The binder covered a small patch on a DUF4440 domain-containing protein from Actinomycetes. The patch consisted of a short helix, whose flat, alanine-rich face carried an exposed aspartate, and a neighbouring loop presenting histidine and proline rings.

Target sequence: MSTDILSTVLDTWKAAVDAHEPERVAELFTEDAIFQGLHPYSVGRAGVAAYYDAQPRGMTADYRIVETRRLAEDVVLGYAGVEFAFTDRPTLPVHLSVVARRTGDRWLIAHYQVSRL

Starting binder, a 68-residue minibinder: QNERALEDAKRIIAKHRTFYRKWFKQIKKEFNLDDLEAIREFLEYFSLPDDEFSDEELEELYQVLMAQ

Predicted complex (target, then binder):
């Protein structure tokens, strides 16, 4: 099911984010992924790794999937609420739009975009 | 506080130097900036550990960015 696909991907993403393992976060993305956190966008894994490495240690992510769409056999769109918690600043709530593609036998993020609430 | 932010910025820039250098050159060219203006714009653009850095501190970050 599309929700199971997204939960598997986002659980792995959360684990890598919470552990401050930016290269492991980047491995969840396709080579040509369009990524936009709260900063200007980047393309590819290097920008993802740089983005998450720049986040403060101790930051954790909690997500809740709100909507899913199966756009094609190998394409799932997800929309999630995400809360980023920090040790030294207020929790940051965002909405996350993510597109995952099946690449070989894995589902990888091809597009990732957040917005502030 | 400011010293910690500066050291964190240096570490992150050095680790991801190839990626950041490409973006820095694009920003500097697109907005026709000098080096210090470009470093300040670059830091804001990527929200790197953000403090008000002095010109001397910005020069240090520039040297880290452009190191071999």
């Amino acid at each position: 099911m599309s929700t199971d696909i997204l939960s598997t991907v986002l659980d792995t993403w959360k684990a890598a984010v919470d552990a401050h393992e930016p290269e492991r976060v980047a491995e969840l993305f396709t080579e040509d992924a369009i990524f936009q956190g709260l900063h200007p966008y980047s393309v590819g894994r290097a920008g993802v790794a740089a983005y998450y490495d720049a986040q403060p240690r101790g930051m954790t992510a909690d997500y809740r999937i709100v909507e899913t769409r199966r756009l094609a056999e190998d394409v799932v769109l997800g929309y999630a609420g995400v809360e980023f918690a920090f040790t030294d600043r207020p929790t940051l709530p965002v909405h996350l739009s993510v597109v995952a593609r099946r690449t070989g036998d894995r589902w990888l993020i091809a597009h990732y975009q957040v917005s502030r609430l | 506080q400011n010293e910690r932010a500066l050291e964190d910025a240096k570490r992150i820039i050095a680790k991801h130097r190839t990626f950041y250098r490409k973006w820095f050159k694009q920003i500097k060219k697109e907005f026709n900036l000098d080096d210090l203006e470009a470093i300040r714009e670059f830091l804001e653009y990527f929200s790197l550990p953000d403090d008000e850095f002095s010109d001397e501190e910005l020069e240090e970050l520039y040297q880290v960015l452009m190191a071999q």

Every structure and binding outcome here was computed, and none was measured.

The binder's first helix lay across the patch. Its I12, H16, F19 and Y20 covered the target's alanines, while R11, K15 and H16 converged on target D53. Binder Y45, in the second helix, rested on target P40, and S47, in the following loop, hydrogen-bonded to target H39. Each mutant was made from the baseline, the best design so far, and compared with it.

## Mutant 1: E30D

E30D left predicted binding essentially unchanged. The edit shortened an acidic side chain in the first helix, and neither version made steady contact with the target. It was set aside.

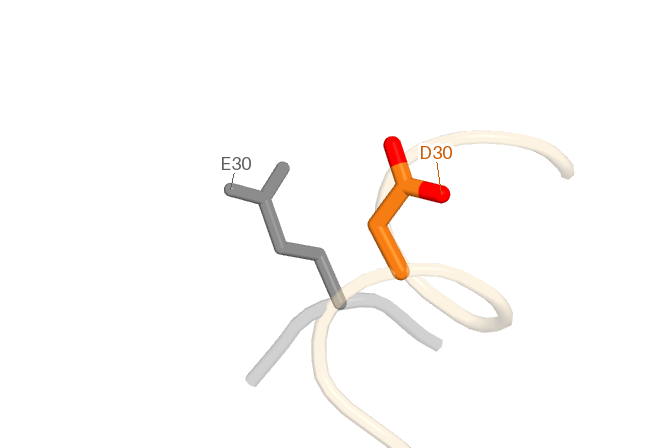
The E30D site, with the old side chain gray and the new one orange; target residues, blue in these close-ups, are too distant to appear. The close-ups each come from a single predicted structure, whose polar contacts are dashed; only those that persist from model to model count as bonds in the text.

## Mutant 2: H16S+Y45R

H16S+Y45R was predicted to bind far more weakly. Binder H16 had covered target A49 and A50 and hydrogen-bonded to D53, while Y45 had lain on target P40. The mutant could not be placed reliably. Serine probably fell short of histidine's reach, but the two edits could not be judged separately.

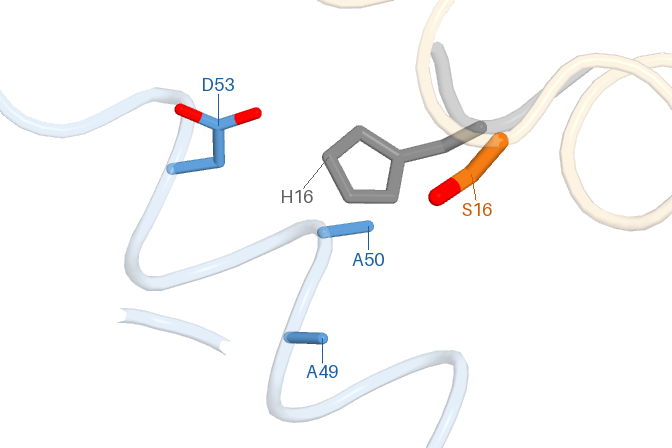
H16S laid onto the earlier pose, beside target A49, A50 and D53.

## Mutant 3: D8H

With D8H, predicted binding stayed about level. The aspartate, early in the first helix, had no steady partner, whereas histidine leaned on target A54 and hydrogen-bonded to its backbone. Binder I12 also reached target D53. The added contacts brought no clear benefit, and the baseline stood.

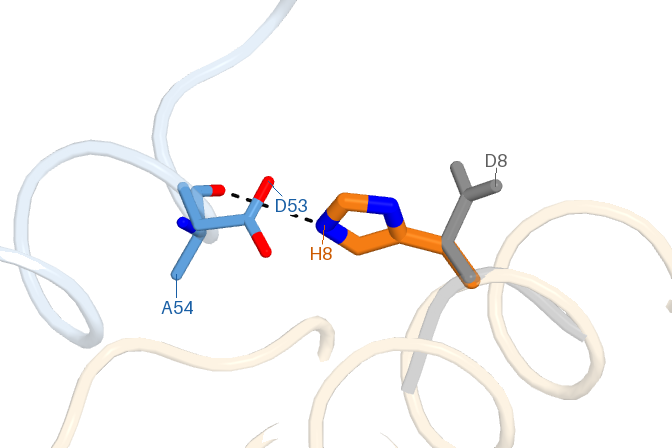
D8H beside target D53 and A54.

## Mutant 4: K15Y

K15Y was predicted to diminish binding sharply. The lysine, in the first helix, had formed salt bridges with target E23 and D53, and without it no dependable binding mode emerged. A rigid, neutral ring was probably a poor substitute for a flexible positive charge among these acids.

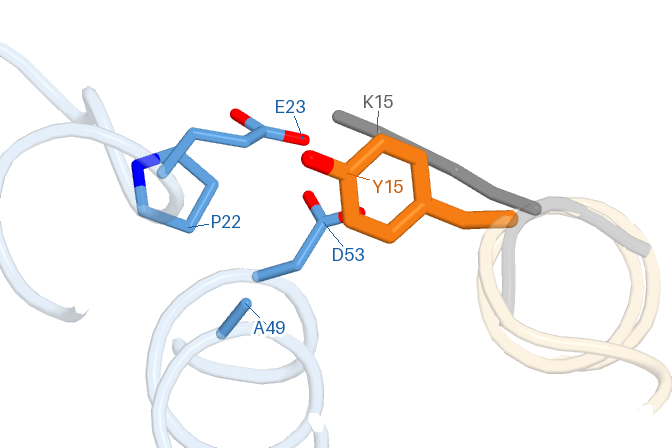
K15Y laid onto the earlier pose, near target P22, E23, A49 and D53.

## Mutant 5: Y20M+Y45V

Y20M+Y45V made little difference to predicted binding. Methionine only grazed target A50, which Y20 had covered, and valine met target H39 instead of P40. Binder S47 lost its hold on H39, but binder F46 and W23 took up A50 and P40, respectively. These nonpolar neighbours may have compensated. Neither edit was kept.

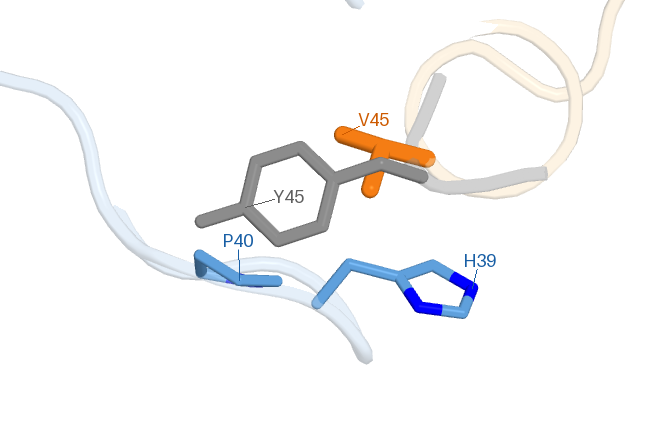
Y45V near target H39 and P40, with the old binder laid onto the new pose.

## Mutant 6: I12W+H16Q

Much weaker binding was predicted for I12W+H16Q. Binder I12 had sat against target A54, a helical turn from H16, and the mutant's position on the target became uncertain. Tryptophan may have crowded the shallow surface, or glutamine may have lacked the flat face of histidine's ring.

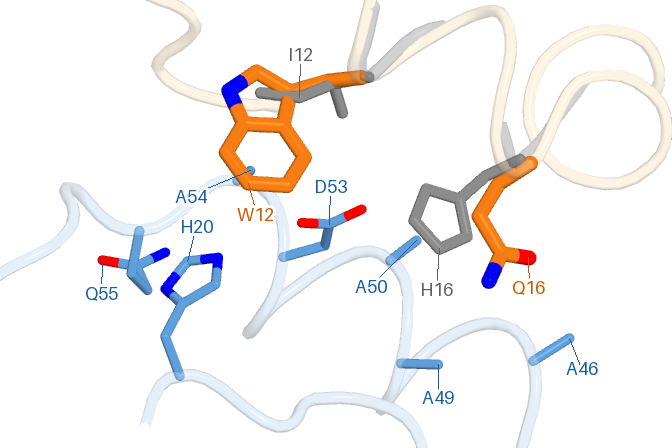
I12W+H16Q laid onto the earlier pose, near target A49, A50, D53 and A54.

## Mutant 7: Y45N

The Y45N mutant was predicted to bind about as well as the baseline. Asparagine still touched target P40, now joined by binder W23. The aromatic ring at position 45 thus appeared dispensable, though the edit was not adopted.

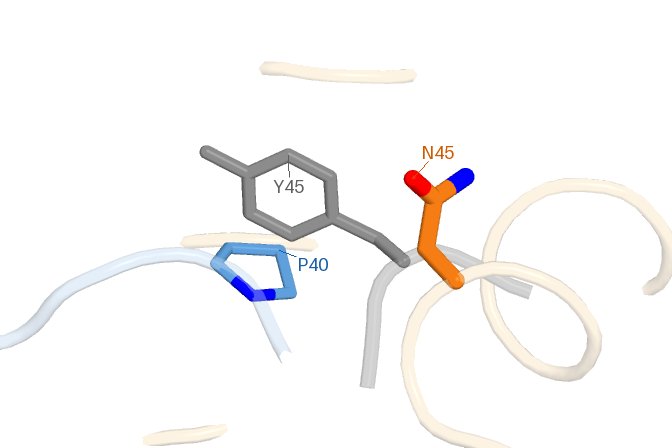
Y45N against target P40.

## Mutant 8: R11N

R11N was predicted to diminish binding. Arginine had formed a salt bridge with target D53, despite lying near the like charge of target R57. With the short, neutral asparagine, no convincing complex was modelled, suggesting that the attraction had outweighed the repulsion.

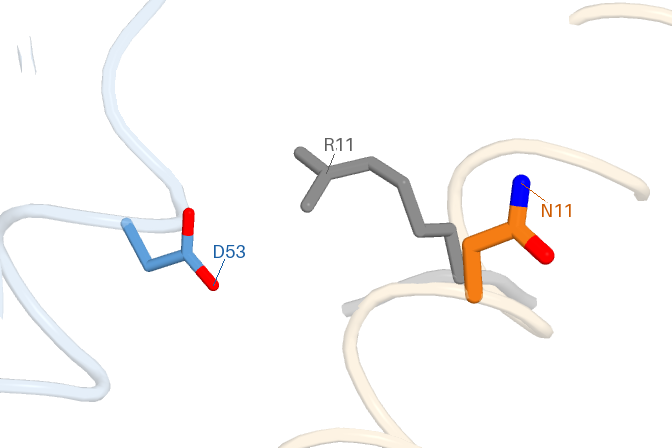
R11N near target D53.

## Mutant 9: I12E+K15Y

I12E+K15Y was predicted to bind much more weakly. Binder I12 had covered target A54 and K15 had paired with the target's acids, but the mutant had no trustworthy placement. Glutamate near target D53 could have been repelled, although K15Y alone had already caused a large predicted loss.

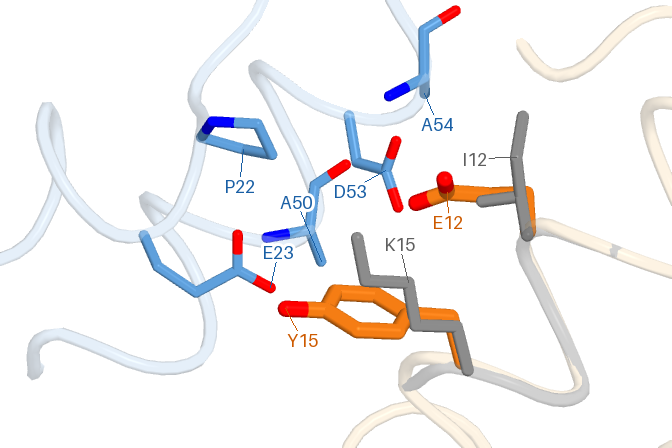
I12E+K15Y laid onto the earlier pose, near target E23, A50, D53 and A54.

## Mutant 10: R11V+H16W

A steep fall in predicted binding followed R11V+H16W. Both original residues had engaged target D53, and the mutant's arrangement was left unresolved. Valine could not form arginine's salt bridge, and tryptophan may have been too large over the target's alanines. Their separate costs were unknown.

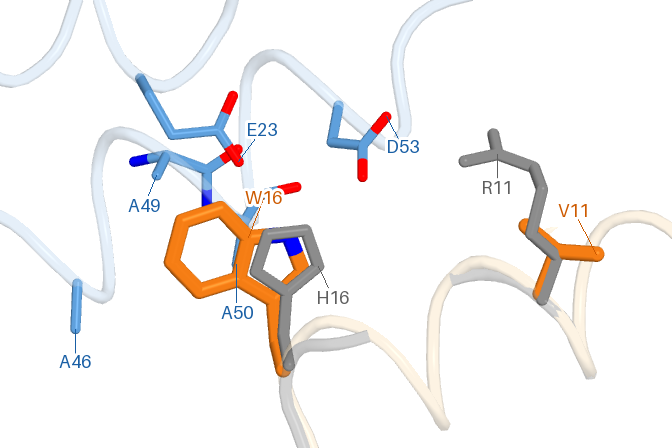
R11V+H16W laid onto the earlier pose, near target A49, A50 and D53.

## Mutant 11: D8H+D51Y

D8H+D51Y was predicted to boost binding, and it became the baseline. Binder H8 again touched target A54 and hydrogen-bonded to its backbone, and I12 reached target D53. Binder K15 gave up target E23, and H16 left target A49. Since D8H alone had been neutral, the gain seemed to need D51Y. Yet that loop position had no steady target contact before or after, so the contacts did not explain it.

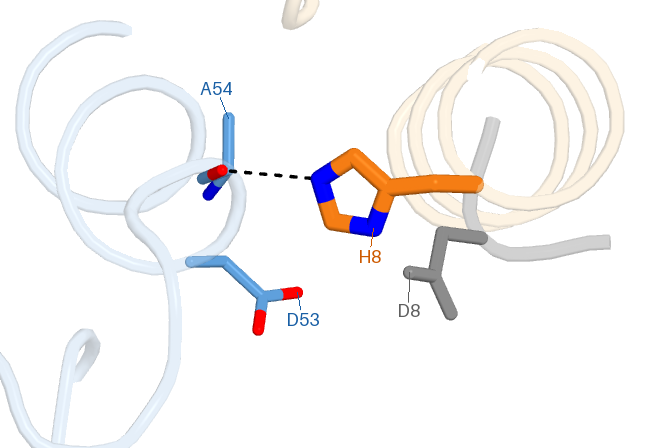
D8H, from the double mutant, beside target D53 and A54.

## Mutant 12: E30D+Y45N

E30D+Y45N was predicted to bind more tightly, and both edits were carried forward. Binder D30 only brushed target Y41. N45, in place of a ring resting on target P40, hydrogen-bonded to the backbone of target H39, touched Y51 and bonded through its own backbone to Q55. Binder I27 took over P40, while S47 gained hydrogen bonds to target Q55 and R89.

A small amide plausibly let the binder settle closer to the target's loop. Each edit had been neutral on the starting design, however, so the gain may have depended on their pairing or on the new baseline.

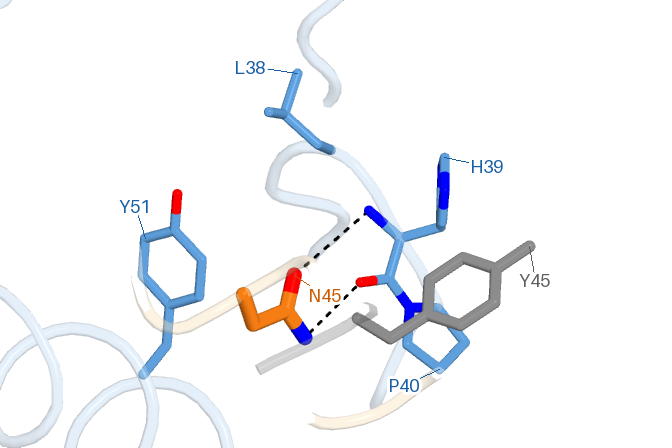
Y45N among target L38, H39, P40 and Y51, with the old binder laid onto the new pose.

## Mutant 13: H16Y

H16Y was predicted to bind more weakly. Tyrosine preserved histidine's contact with target A50 and its hydrogen bond to D53, and even added A49. Elsewhere, binder K15 no longer lay against D53, and S47 lost its bonds to target Q55 and R89. The longer side chain may have fitted locally at the expense of the wider interface.

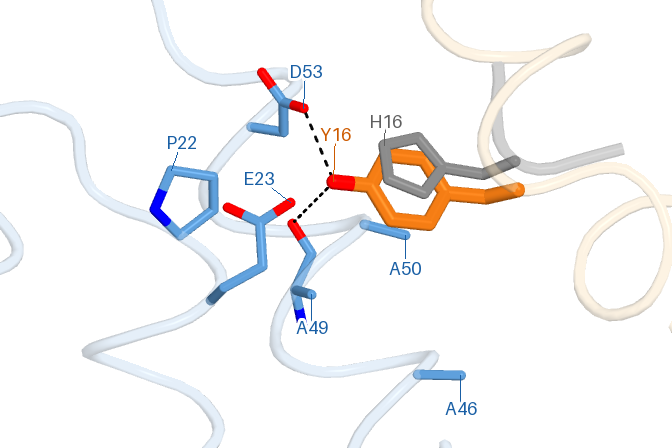
H16Y over target A46, A49, A50 and D53.

## Mutant 14: I12M

I12M was predicted to diminish binding greatly. Methionine touched target D53 and A54 just as isoleucine had, but the hydrogen bonds of binder N45 rearranged, and both N45 and S47 lost their bonds to target Q55. Compact, branched isoleucine may have seated the helix better, though the local contacts did not account for so large a loss.

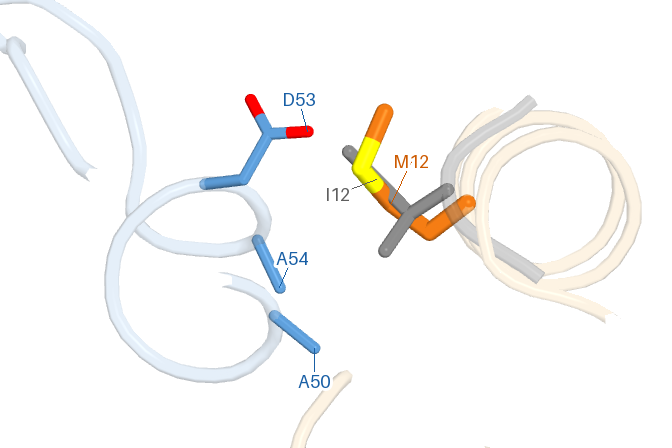
I12M beside target A50, D53 and A54.

## Mutant 15: K15S+W23Q

For K15S+W23Q, the prediction was weaker binding. Serine barely reached target D53, and binder R11 formed a salt bridge there instead. Glutamine kept tryptophan's hydrogen bond to the backbone of target Y41 but not its contact with P40. The binder shifted, with its I27 leaving P40 and its E44 and N45 losing contacts with target H39. Either the lost charge or the lost ring could have been responsible.

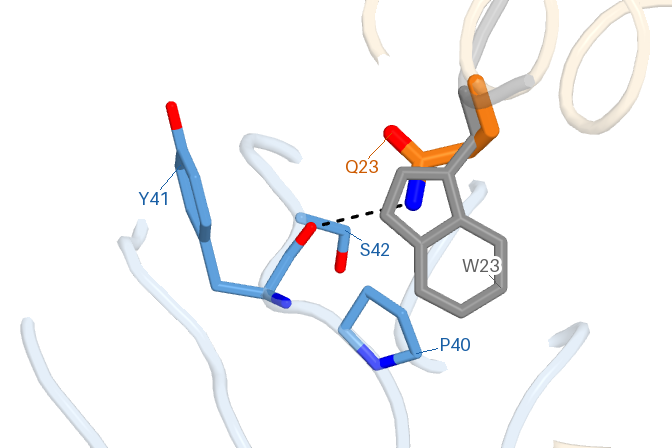
W23Q beside target P40, Y41 and S42.

## Mutant 16: Q26I

Predicted binding dropped sharply with Q26I. This first-helix glutamine had hydrogen-bonded to the backbone of target Y41, whereas isoleucine, with no polar group to offer, made no steady contact. Binder W23 lost its own bond to Y41, and N45 changed how it held target H39. The amide had probably helped align the binder along the loop.

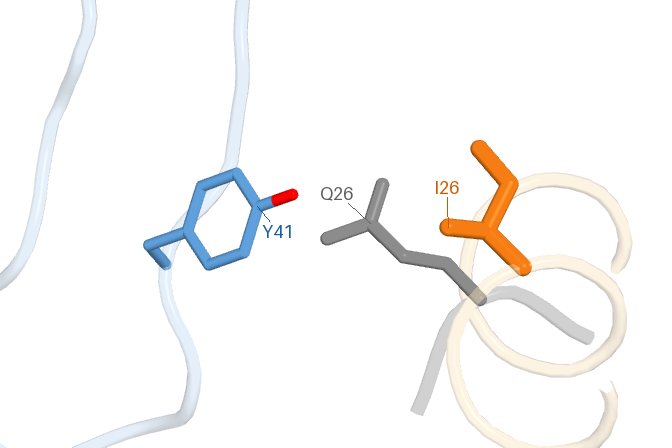
Q26I near target Y41.

## Mutant 17: S47N

S47N was predicted to bind far more tightly, making it the new baseline. Serine had hydrogen-bonded to target Q55 and touched F86. Asparagine exchanged those contacts for one with target L38, while keeping its backbone bond to target R89. Binder W23 also reached target S42, and binder F31 and E41 engaged target H39 by packing and hydrogen bonding, respectively. The gain probably came from this fuller enclosure of the target's loop.

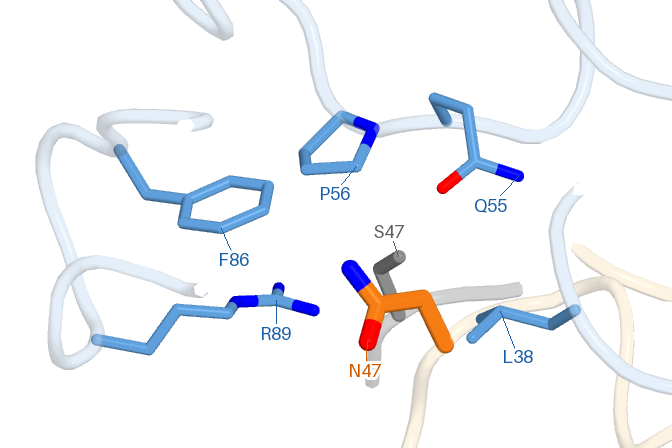
S47N among target L38, Q55, P56, F86 and R89.

## Mutant 18: K15Y+N47E

K15Y+N47E was predicted to diminish binding severely. Binder K15 had paired with target D53, and N47 had engaged target L38 and R89, but the mutant yielded no credible arrangement. Because K15Y alone had been very damaging in the starting design, the result said little about glutamate at position 47.

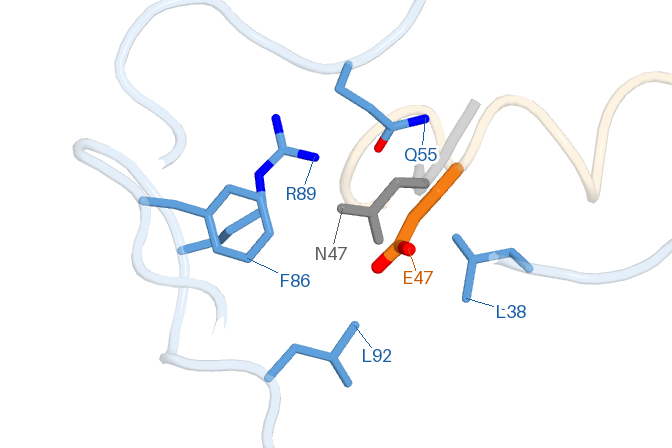
N47E laid onto the earlier pose, near target L38, Q55, F86 and R89.

## What the target favored

The best design was mutant 17, carrying D8H+E30D+Y45N+S47N+D51Y. Its interface was modelled with confidence, and it was predicted to bind far more tightly than the starting binder.

Final sequence: QNERALEHAKRIIAKHRTFYRKWFKQIKKDFNLDDLEAIREFLENFNLPDYEFSDEELEELYQVLMAQ

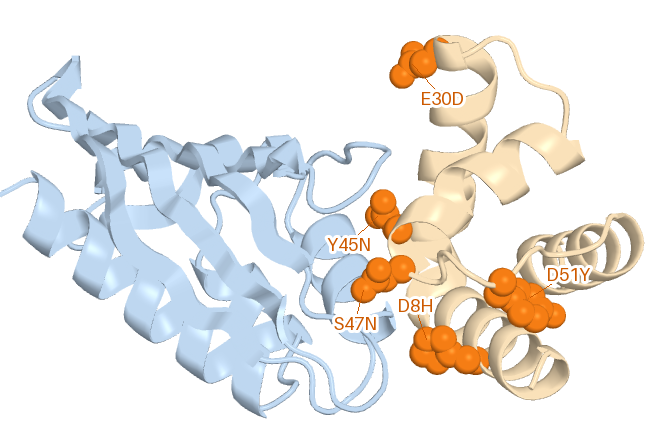
The final complex, with the target pale blue, the binder pale orange and the side chains changed from the start as orange spheres.

Along the target's helix, the predictions favored a close fit over the alanines and a positive charge beside D53. In the binder, that meant branched isoleucine at 12, lysine at 15 and histidine at 16, which combined a compact ring with a hydrogen bond. Arginine at 11 mattered at least in the starting design. Binder F19 and Y20 covered the rest of this face, although F19 was never varied and Y20 changed without cost in one double mutant.

At the target's L38 to S42 loop, the predictions favored small amides at binder positions 45 and 47, with asparagine at 47 giving the clearest single gain. Binder W23, I27 and F31 supplied nonpolar cover, and E41 and E44 flanked target H39. Glutamine at 26 was preferred to isoleucine, even though its hydrogen bond was not seen in the final interface. H8, D30, N45 and Y51 in the binder earned their places only in paired edits.

The predictions argued against removing the positive charges near target D53, lengthening the side chains at binder positions 12 and 16, and making position 26 hydrophobic. Even edits that kept every local partner could weaken predicted binding, apparently by disturbing the fit across the rest of the site.